# Minibinder substitutions against a RelE/ParE family toxin

The target is a type II toxin-antitoxin system RelE/ParE family toxin from Limosilactobacillus ingluviei.

Target sequence: MEVNYYHDQHGKSEIGEFIDRLAHSSQKQDVAVLKKLAYQIELLKGLGTNLGMPQAKFLKGYRHKLWELRPLPERVFYTTWDGKAFLLVSHYTKKQNKTDPRQIERALNLIDDWERRHRNG

Starting binder: DIFSKAELKKIFKEYLSAAKKAMKEGNEKLVEKMVKKLKSVSFKNLMKFAKFVVTVFEERLDDEELKSEEVDEAIEIIIRILAKLLEEKQAAQ

Modelled complex:
């Protein structure tokens, strides 16, 4: 299956910018995150919704089907789009002793925006 | 049948050795042999092996004491082969 990135109406992509920052960093932790993410995306292409822990996790109970990729310590939220592809929408760094449900709601709002702009023919 | 953890470790060691040899010798036929053997593996076992290999790689990325460019490059070769084969098997469904 294909893997695409969310972008806003101006073509700006949080995920694209994240990957670009990691690719231009010489910090060992950033190099590690980029490699983890790259291979998790390759697994996602090959496994689709069969991809699970430790690389990915399905997040139950939201208005969209929502998963997270786990290029630790980062999380990358994704959903299915158009029945044929996955859409990576946003990322955040999970800090110790913190779960921020606002990051989940932010991801859901980005999916709402994407569907609004791409749904209609 | 589903691969056990012991079988995954054994298979990984065999493929790691083969990948390192292929890198040193530039031997495309050895890579082709690795691919051919993996094509006969069921989708479920191939999936389990791929997750095992990527998990090992991720753990190595987080541990500076395990750093070895030769080993890590060999693991990357194995991951790329597995990801491609998984995608091909899924498309054939």
């Amino acid at each position: 299956m294909e893997v695409n990135y969310y972008h806003d109406q101006h073509g700006k992509s949080e995920i694209g910018e994240f990957i670009d920052r990691l690719a231009h960093s010489s910090q060992k932790q950033d190099v590690a995150v980029l490699k983890k993410l790259a291979y998790q995306i390759e697994l996602l292409k090959g496994l689709g919704t069969n991809l699970g822990m430790p690389q990915a996790k399905f997040l139950k109970g939201y208005r969209h089907k929502l998963w997270e990729l786990r290029p630790l310590p980062e999380r990358v939220f994704y959903t299915t789009w158009d029945g044929k592809a996955f859409l990576l929408v946003s990322h955040y760094t999970k800090k110790q002793n913190k779960t921020d449900p606002r990051q989940i709601e932010r991801a859901l709002n980005l999916i709402d925006d994407w569907e609004r702009r791409h749904r209609n023919g | 049948d589903i691969f056990s953890k012991a079988e995954l470790k054994k298979i990984f060691k065999e493929y790691l050795s083969a990948a390192k040899k292929a890198m040193k010798e530039g031997n495309e036929k050895l890579v082709e042999k690795m691919v051919k053997k993996l094509k006969s593996v069921s989708f479920k076992n191939l999936m389990k092996f791929a997750k095992f290999v990527v998990t090992v790689f991720e753990e190595r990325l987080d541990d500076e004491e395990l750093k070895s460019e030769e080993v890590d490059e060999a693991i990357e070769i194995i991951i790329r082969i597995l990801a491609k084969l998984l995608e091909e098997k899924q498309a054939a469904q």

All structures and binding effects here are computed, not measured.

## Step 1: Glu87Ala

Binder Glu87, in helix 4, grazes the target's Met1, Lys45 and Gly46. Glu87Ala likely disfavors complex formation and is dropped. Alanine still brushes Lys45 and Gly46 but misses Met1. Losing a negative charge near Lys45 may matter, although these light contacts explain little.

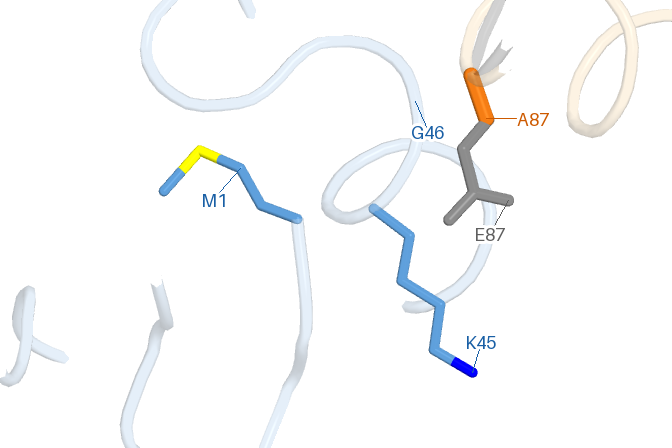
Glu87Ala beside target Met1, Lys45 and Gly46, with the old side chain gray, the new one orange and target residues blue. Here and below, any dashes link polar atoms that lie close in one sampled model; a bond that most other predictions lack is treated as absent in the text.

## Step 2: Phe43Ser/Glu64Tyr/Glu87Asn

Phe43, in binder helix 3, rests on target Leu47, loop residue Glu64 skims target Lys28, and Glu87 is as before. The prediction is weaker binding than the best design so far, still the starting one. Tyr64 and binder Lys51 gain packing on target Lys28 and Leu47 respectively, and Asn87 remains peripheral, but Ser43 loses steady contact. The missing hydrophobic ring may outweigh the gains.

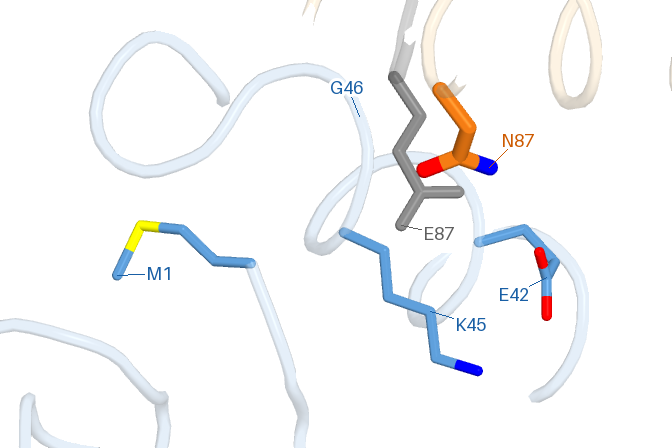
Glu87Asn beside target Met1, Glu42, Lys45 and Gly46.

## Step 3: Leu61Phe

Leu61, in binder helix 3, lies against target Lys35 and Lys36. With Leu61Phe, predicted affinity worsens sharply, and the substitution is discarded. No reliable bound arrangement emerges. The lysines' aliphatic stems may accommodate leucine but not a larger, rigid ring.

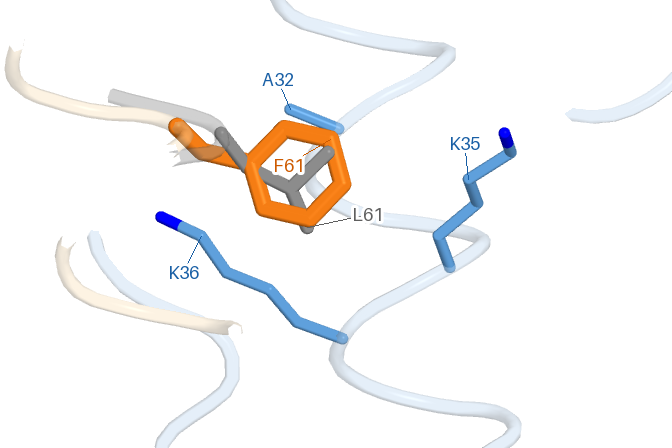
Leu61Phe beside target Ala32, Lys35 and Lys36.

## Step 4: Leu86Asn

Leu86, in binder helix 4, covers target Gly46 and Leu47. The Leu86Asn substitution severely compromises predicted affinity and is not kept. Asparagine holds on to Leu47 but loses Gly46. A short polar amide probably covers this nonpolar patch less well than leucine.

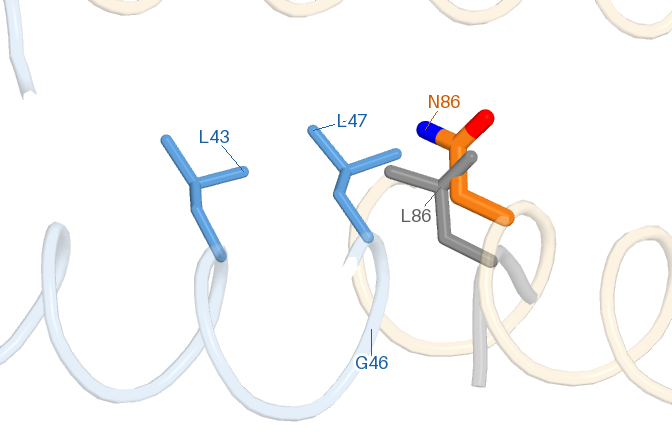
Leu86Asn beside target Leu43, Gly46 and Leu47.

## Step 5: Gln90Trp

Gln90, late in binder helix 4, hydrogen-bonds to the backbone of target Leu47. In the presence of Gln90Trp, modelled binding appears greatly diminished, so glutamine stays. Tryptophan only grazes target Met1, Gly46, Leu47 and Asn50, apparently giving up the hydrogen bond without finding a pocket for its bulk.

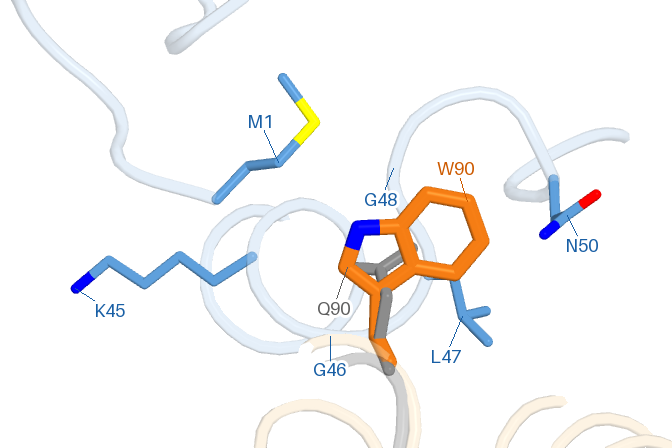
Gln90Trp beside target Met1, Lys45, Gly46, Leu47, Gly48 and Asn50.

## Step 6: Lys51Glu/Ile79Met/Leu86Met

Lys51, in binder helix 3, hydrogen-bonds to the backbone of target Met53. In helix 4, Ile79 sits on target Tyr39 and Leu86 on Gly46 and Leu47. The combination likely disfavors complex formation strongly and is dropped. Met79 retains Tyr39, but Met86 merely brushes target Leu43 and Glu51 loses the backbone bond. Either loss could contribute; a carboxylate cannot donate a hydrogen bond to a backbone carbonyl.

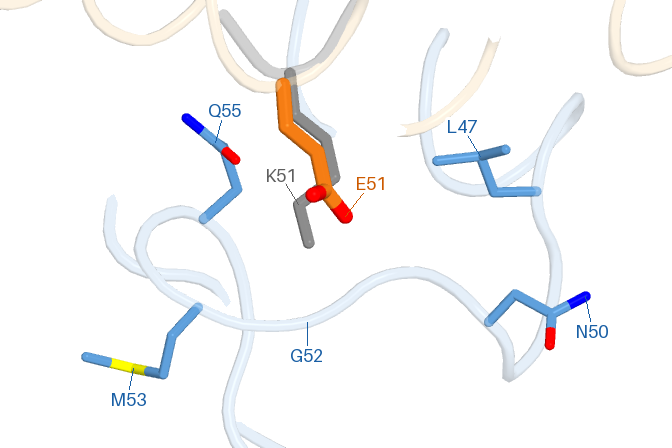
Lys51Glu beside target Leu47, Asn50, Gly52, Met53 and Gln55.

## Step 7: Asp62Asn/Glu76Gln/Leu86Lys

Binder Asp62 and Glu76 form salt bridges with target Lys36 and Lys35 respectively. Glu76 also packs against and hydrogen-bonds to Tyr39, while Leu86 covers Gly46 and Leu47. The computed call is much weaker binding, and the starting design stands. The variant has no dependable placement, plausibly because it neutralizes both lysine partners and puts a charge on a nonpolar patch.

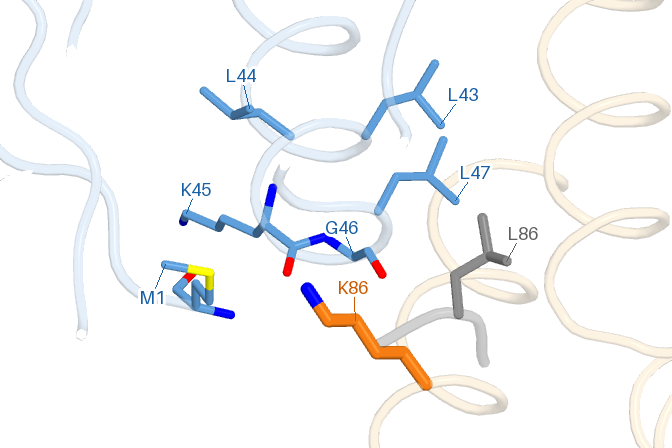
Leu86Lys, laid onto the earlier design's pose, beside target Met1, Leu43, Leu44, Lys45, Gly46 and Leu47.

## Step 8: Val54Met

Val54, in binder helix 3, contacts target Leu43 and Gln55. With Val54Met, predicted affinity improves, making this the best design so far. Methionine keeps both contacts and adds Lys36 and Tyr39, while binder Lys51 gains packing on target Pro54. The longer, flexible side chain probably fills space that valine cannot reach.

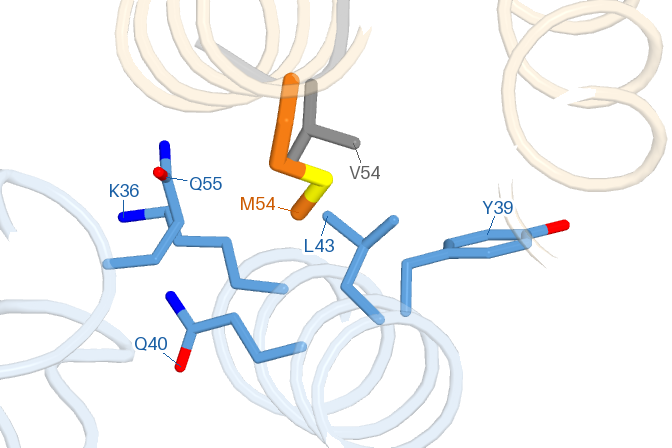
Val54Met beside target Lys36, Tyr39, Gln40, Leu43 and Gln55.

## Step 9: Ala50Phe/Lys51Gln/Met54His

Along binder helix 3, Ala50 skims target Leu43, Lys51 engages Met53 and Pro54, and Met54 spans Lys36, Tyr39, Leu43 and Gln55. These substitutions severely compromise predicted affinity and are discarded. The complex cannot be modelled with confidence. Two new rings may crowd the area around Leu43, though no substitution is isolated.

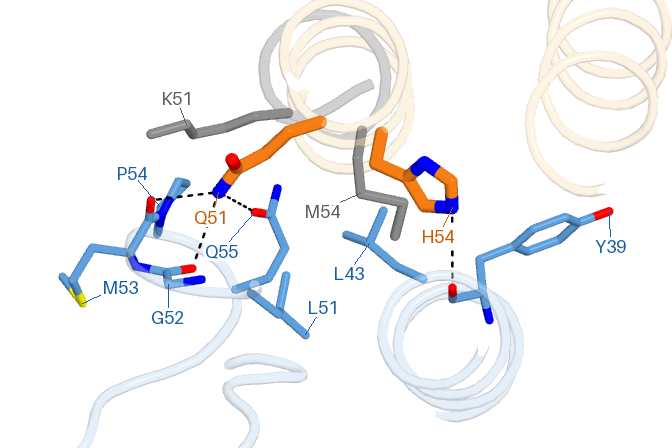
Lys51Gln and Met54His beside target Tyr39, Leu43, Leu51, Gly52, Met53, Pro54 and Gln55.

## Step 10: Lys67Ile

Binder loop residue Lys67, near the like charge of target Lys28 in the starting design, now has no steady contact. In the presence of Lys67Ile, predicted binding appears unaffected, and lysine stays. Isoleucine makes no lasting contact either, suggesting that this position contributes little. Binder Gln90 regains its backbone bond to target Leu47 without evident benefit.

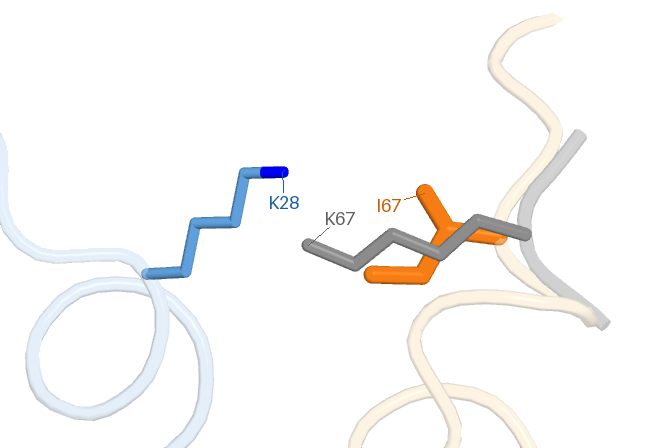
Lys67Ile beside target Lys28.

## Step 11: Met47Lys/Phe57Tyr/Glu58Met

In binder helix 3, Met47 touches target Leu47 and Asn50, and Phe57 touches Tyr39. Glu58 lies against Lys36 and hydrogen-bonds to Gln40 and Gln55. The trio likely disfavors complex formation and is dropped. Lys47 keeps only Leu47, Tyr57 keeps Tyr39, and Met58 keeps Lys36 but forfeits both hydrogen bonds. Binder Glu76 also loses its bond to Tyr39. The missing polar contacts are a plausible cause.

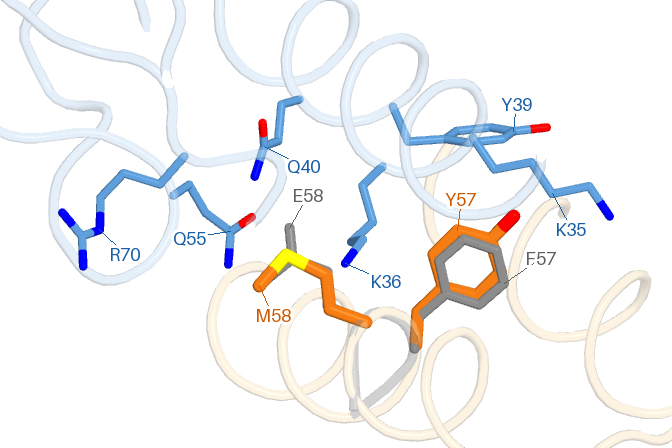
Glu58Met and Phe57Tyr beside target Lys35, Lys36, Tyr39, Gln40, Gln55 and Arg70.

## Step 12: Phe43Leu/Glu58Asp/Ile79Leu

Binder Phe43 rests on target Leu47, Glu58 links Gln40 and Gln55, and Ile79 sits on Tyr39. The prediction is much weaker binding than the best design so far, which stands. Binder Leu43 loses steady contact, the shorter Asp58 bonds to Tyr39 and Gln55 but misses Gln40, and Leu79 adds target Leu43. Binder Thr55 loses its bond to Gln55, and Met54 trades target Lys36 for Leu51. The interface seems to shift, with new contacts failing to compensate.

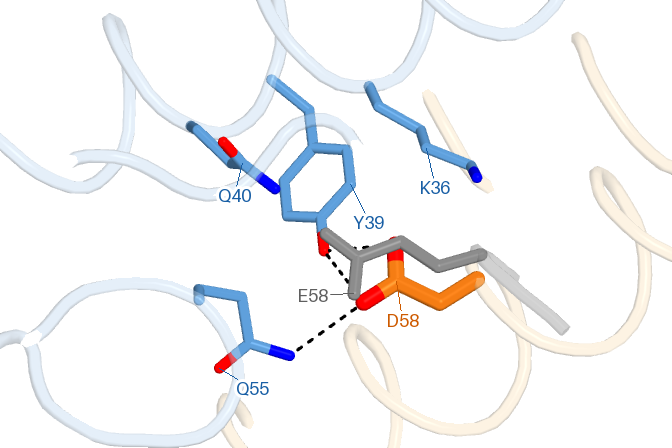
Glu58Asp beside target Lys36, Tyr39, Gln40 and Gln55.

## Step 13: Phe43Ala/Glu76Tyr/Arg80Ser

Binder Phe43 contacts target Leu47, Glu76 pairs with Lys35, and both Glu76 and Arg80 hydrogen-bond to Tyr39. With these substitutions, predicted affinity worsens greatly, and none is kept. No convincing complex forms in the model, perhaps because hydrophobic and polar anchors are removed together.

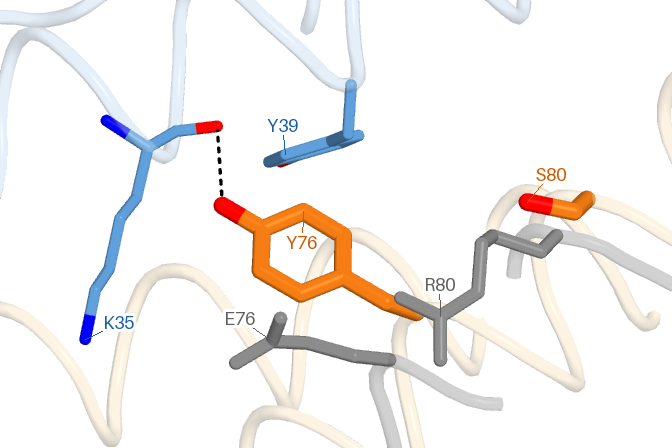
Glu76Tyr and Arg80Ser beside target Lys35 and Tyr39.

## Step 14: Glu58Tyr

Binder Glu58 lies against target Lys36 and bonds to Gln40 and Gln55. The Glu58Tyr substitution severely compromises predicted affinity and is discarded. The binder's placement becomes uncertain. Taken with the methionine and aspartate variants, this suggests that the site needs both glutamate's reach and its carboxylate.

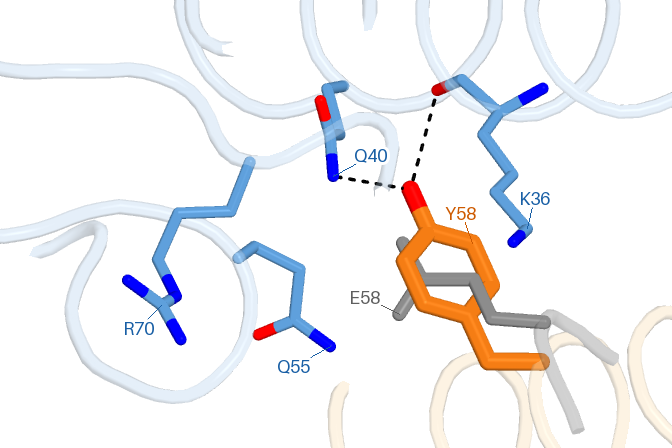
Glu58Tyr beside target Lys36, Gln40, Gln55 and Arg70.

## Step 15: Met47Phe/Lys67Glu/Ile79Tyr

Binder Met47 touches target Leu47 and Asn50, Lys67 has no steady partner, and Ile79 sits on Tyr39. In the presence of these substitutions, modelled binding appears greatly diminished, so the Val54Met design stands. There is no trustworthy pose to inspect, but aromatic bulk at 47 or 79 may prevent the helices from seating.

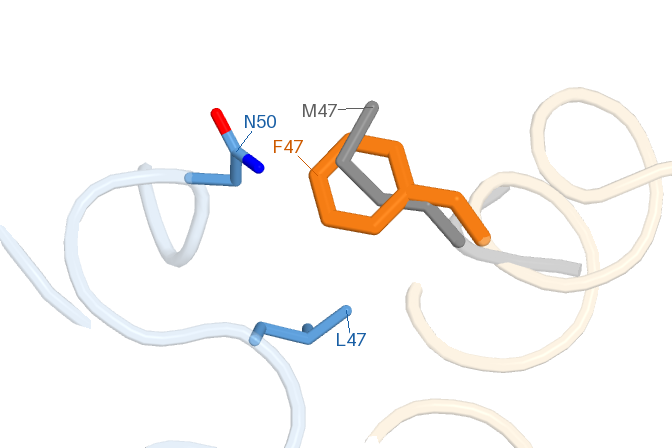
Met47Phe beside target Leu47 and Asn50.

## Step 16: Met47Lys/Lys51Gln/Ile79Leu

Binder Met47 contacts target Leu47 and Asn50, Lys51 engages Pro54 and the Met53 backbone, and Ile79 contacts Tyr39. The combination likely favors complex formation and becomes the best design so far. Lys47 and Leu79 preserve their predecessors' contacts. Gln51 packs against target Leu51 and hydrogen-bonds to Gln55 and the backbones of Gly52 and Met53. Binder Phe43 and Glu58 gain packing on Asn50 and Gln55 respectively.

An amide both donates and accepts hydrogen bonds, which may suit this target loop. Still, none of the three is tested alone, and each appeared earlier in a combination predicted to bind less well.

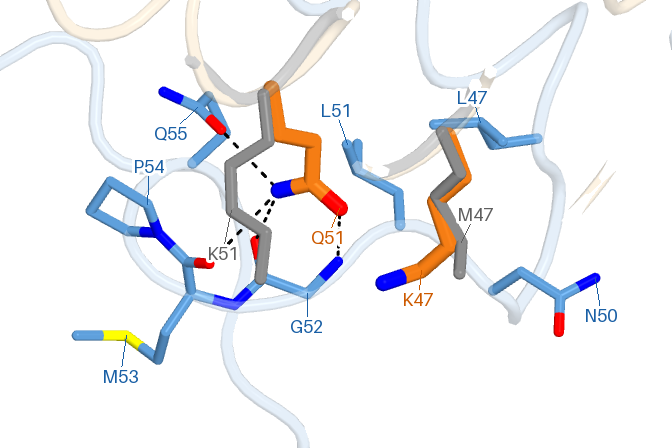
Lys51Gln and Met47Lys beside target Leu47, Asn50, Leu51, Gly52, Met53, Pro54 and Gln55.

## Step 17: Asp62Tyr/Glu64Leu/Glu76Pro

Binder Asp62 pairs with target Lys36, Glu64 now rests on Lys28, and Glu76 engages Lys35 and Tyr39. The computed call is weaker binding, and the set is dropped. Tyr62 only grazes Lys36, Leu64 loses contact, and Pro76 retains just the Tyr39 packing. Binder Asp72 picks up a salt bridge to Lys35, apparently too little to replace three acids. Proline may also strain helix 4.

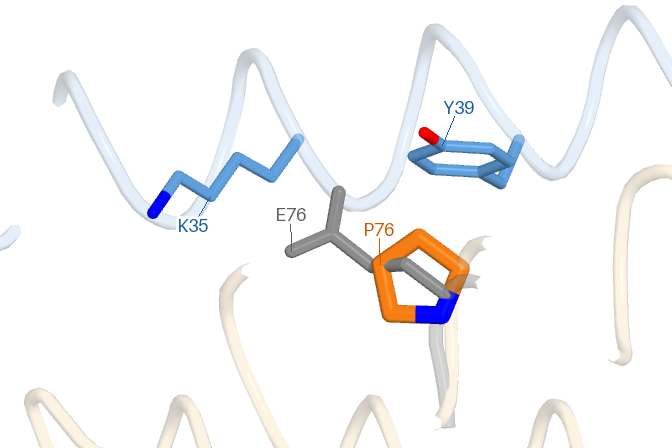
Glu76Pro beside target Lys35 and Tyr39.

## Step 18: Phe57Leu

Phe57, in binder helix 3, lies against target Tyr39. With Phe57Leu, predicted affinity is maintained, and phenylalanine stays. Leucine keeps the contact, and binder Glu76 gains packing on target Lys35. Hydrophobic contact here seems sufficient without a ring.

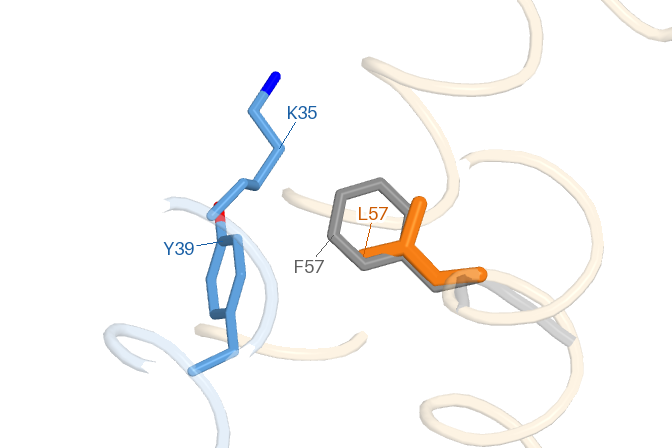
Phe57Leu beside target Lys35 and Tyr39.

## What the target wants from a binder

The best design overall comes from step 16 and carries Met47Lys/Lys51Gln/Val54Met/Ile79Leu. Its modelled interface is confident, and it is predicted to bind far better than the starting design.

Final binder: DIFSKAELKKIFKEYLSAAKKAMKEGNEKLVEKMVKKLKSVSFKNLKKFAQFVMTVFEERLDDEELKSEEVDEAIEIILRILAKLLEEKQAAQ

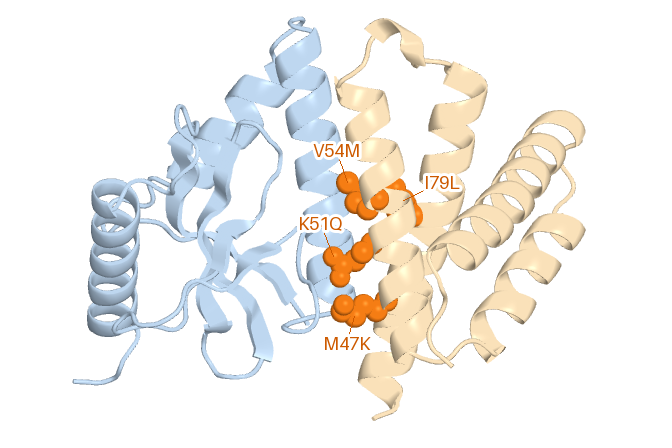
The whole final complex, with the target pale blue, the binder pale orange and side chains that differ from the start as orange spheres.

The predictions favor binder helices 3 and 4 laid against the target's Lys35–Leu47 helix and the loop running to Gln55. They favor fitted nonpolar side chains: Met54 reaching Tyr39 and Leu43, Phe43 and Leu86 on Leu47, Leu61 on the lysine stems, and phenylalanine or leucine at 57 with leucine or isoleucine at 79 on Tyr39.

Among polar contacts, they favor Glu58 bonding to Gln40 and Gln55, supported by Thr55, and keeping Glu87. Evidence from combined substitutions also favors Gln51 against the loop backbone, Asp62 and Glu76 opposite Lys36 and Lys35, and Arg80 on Tyr39.

The predictions argue against aromatic bulk at 58, 61 or 90, polar replacements for Leu86, a smaller residue at 43, and stripping away the acids that face the target's lysines.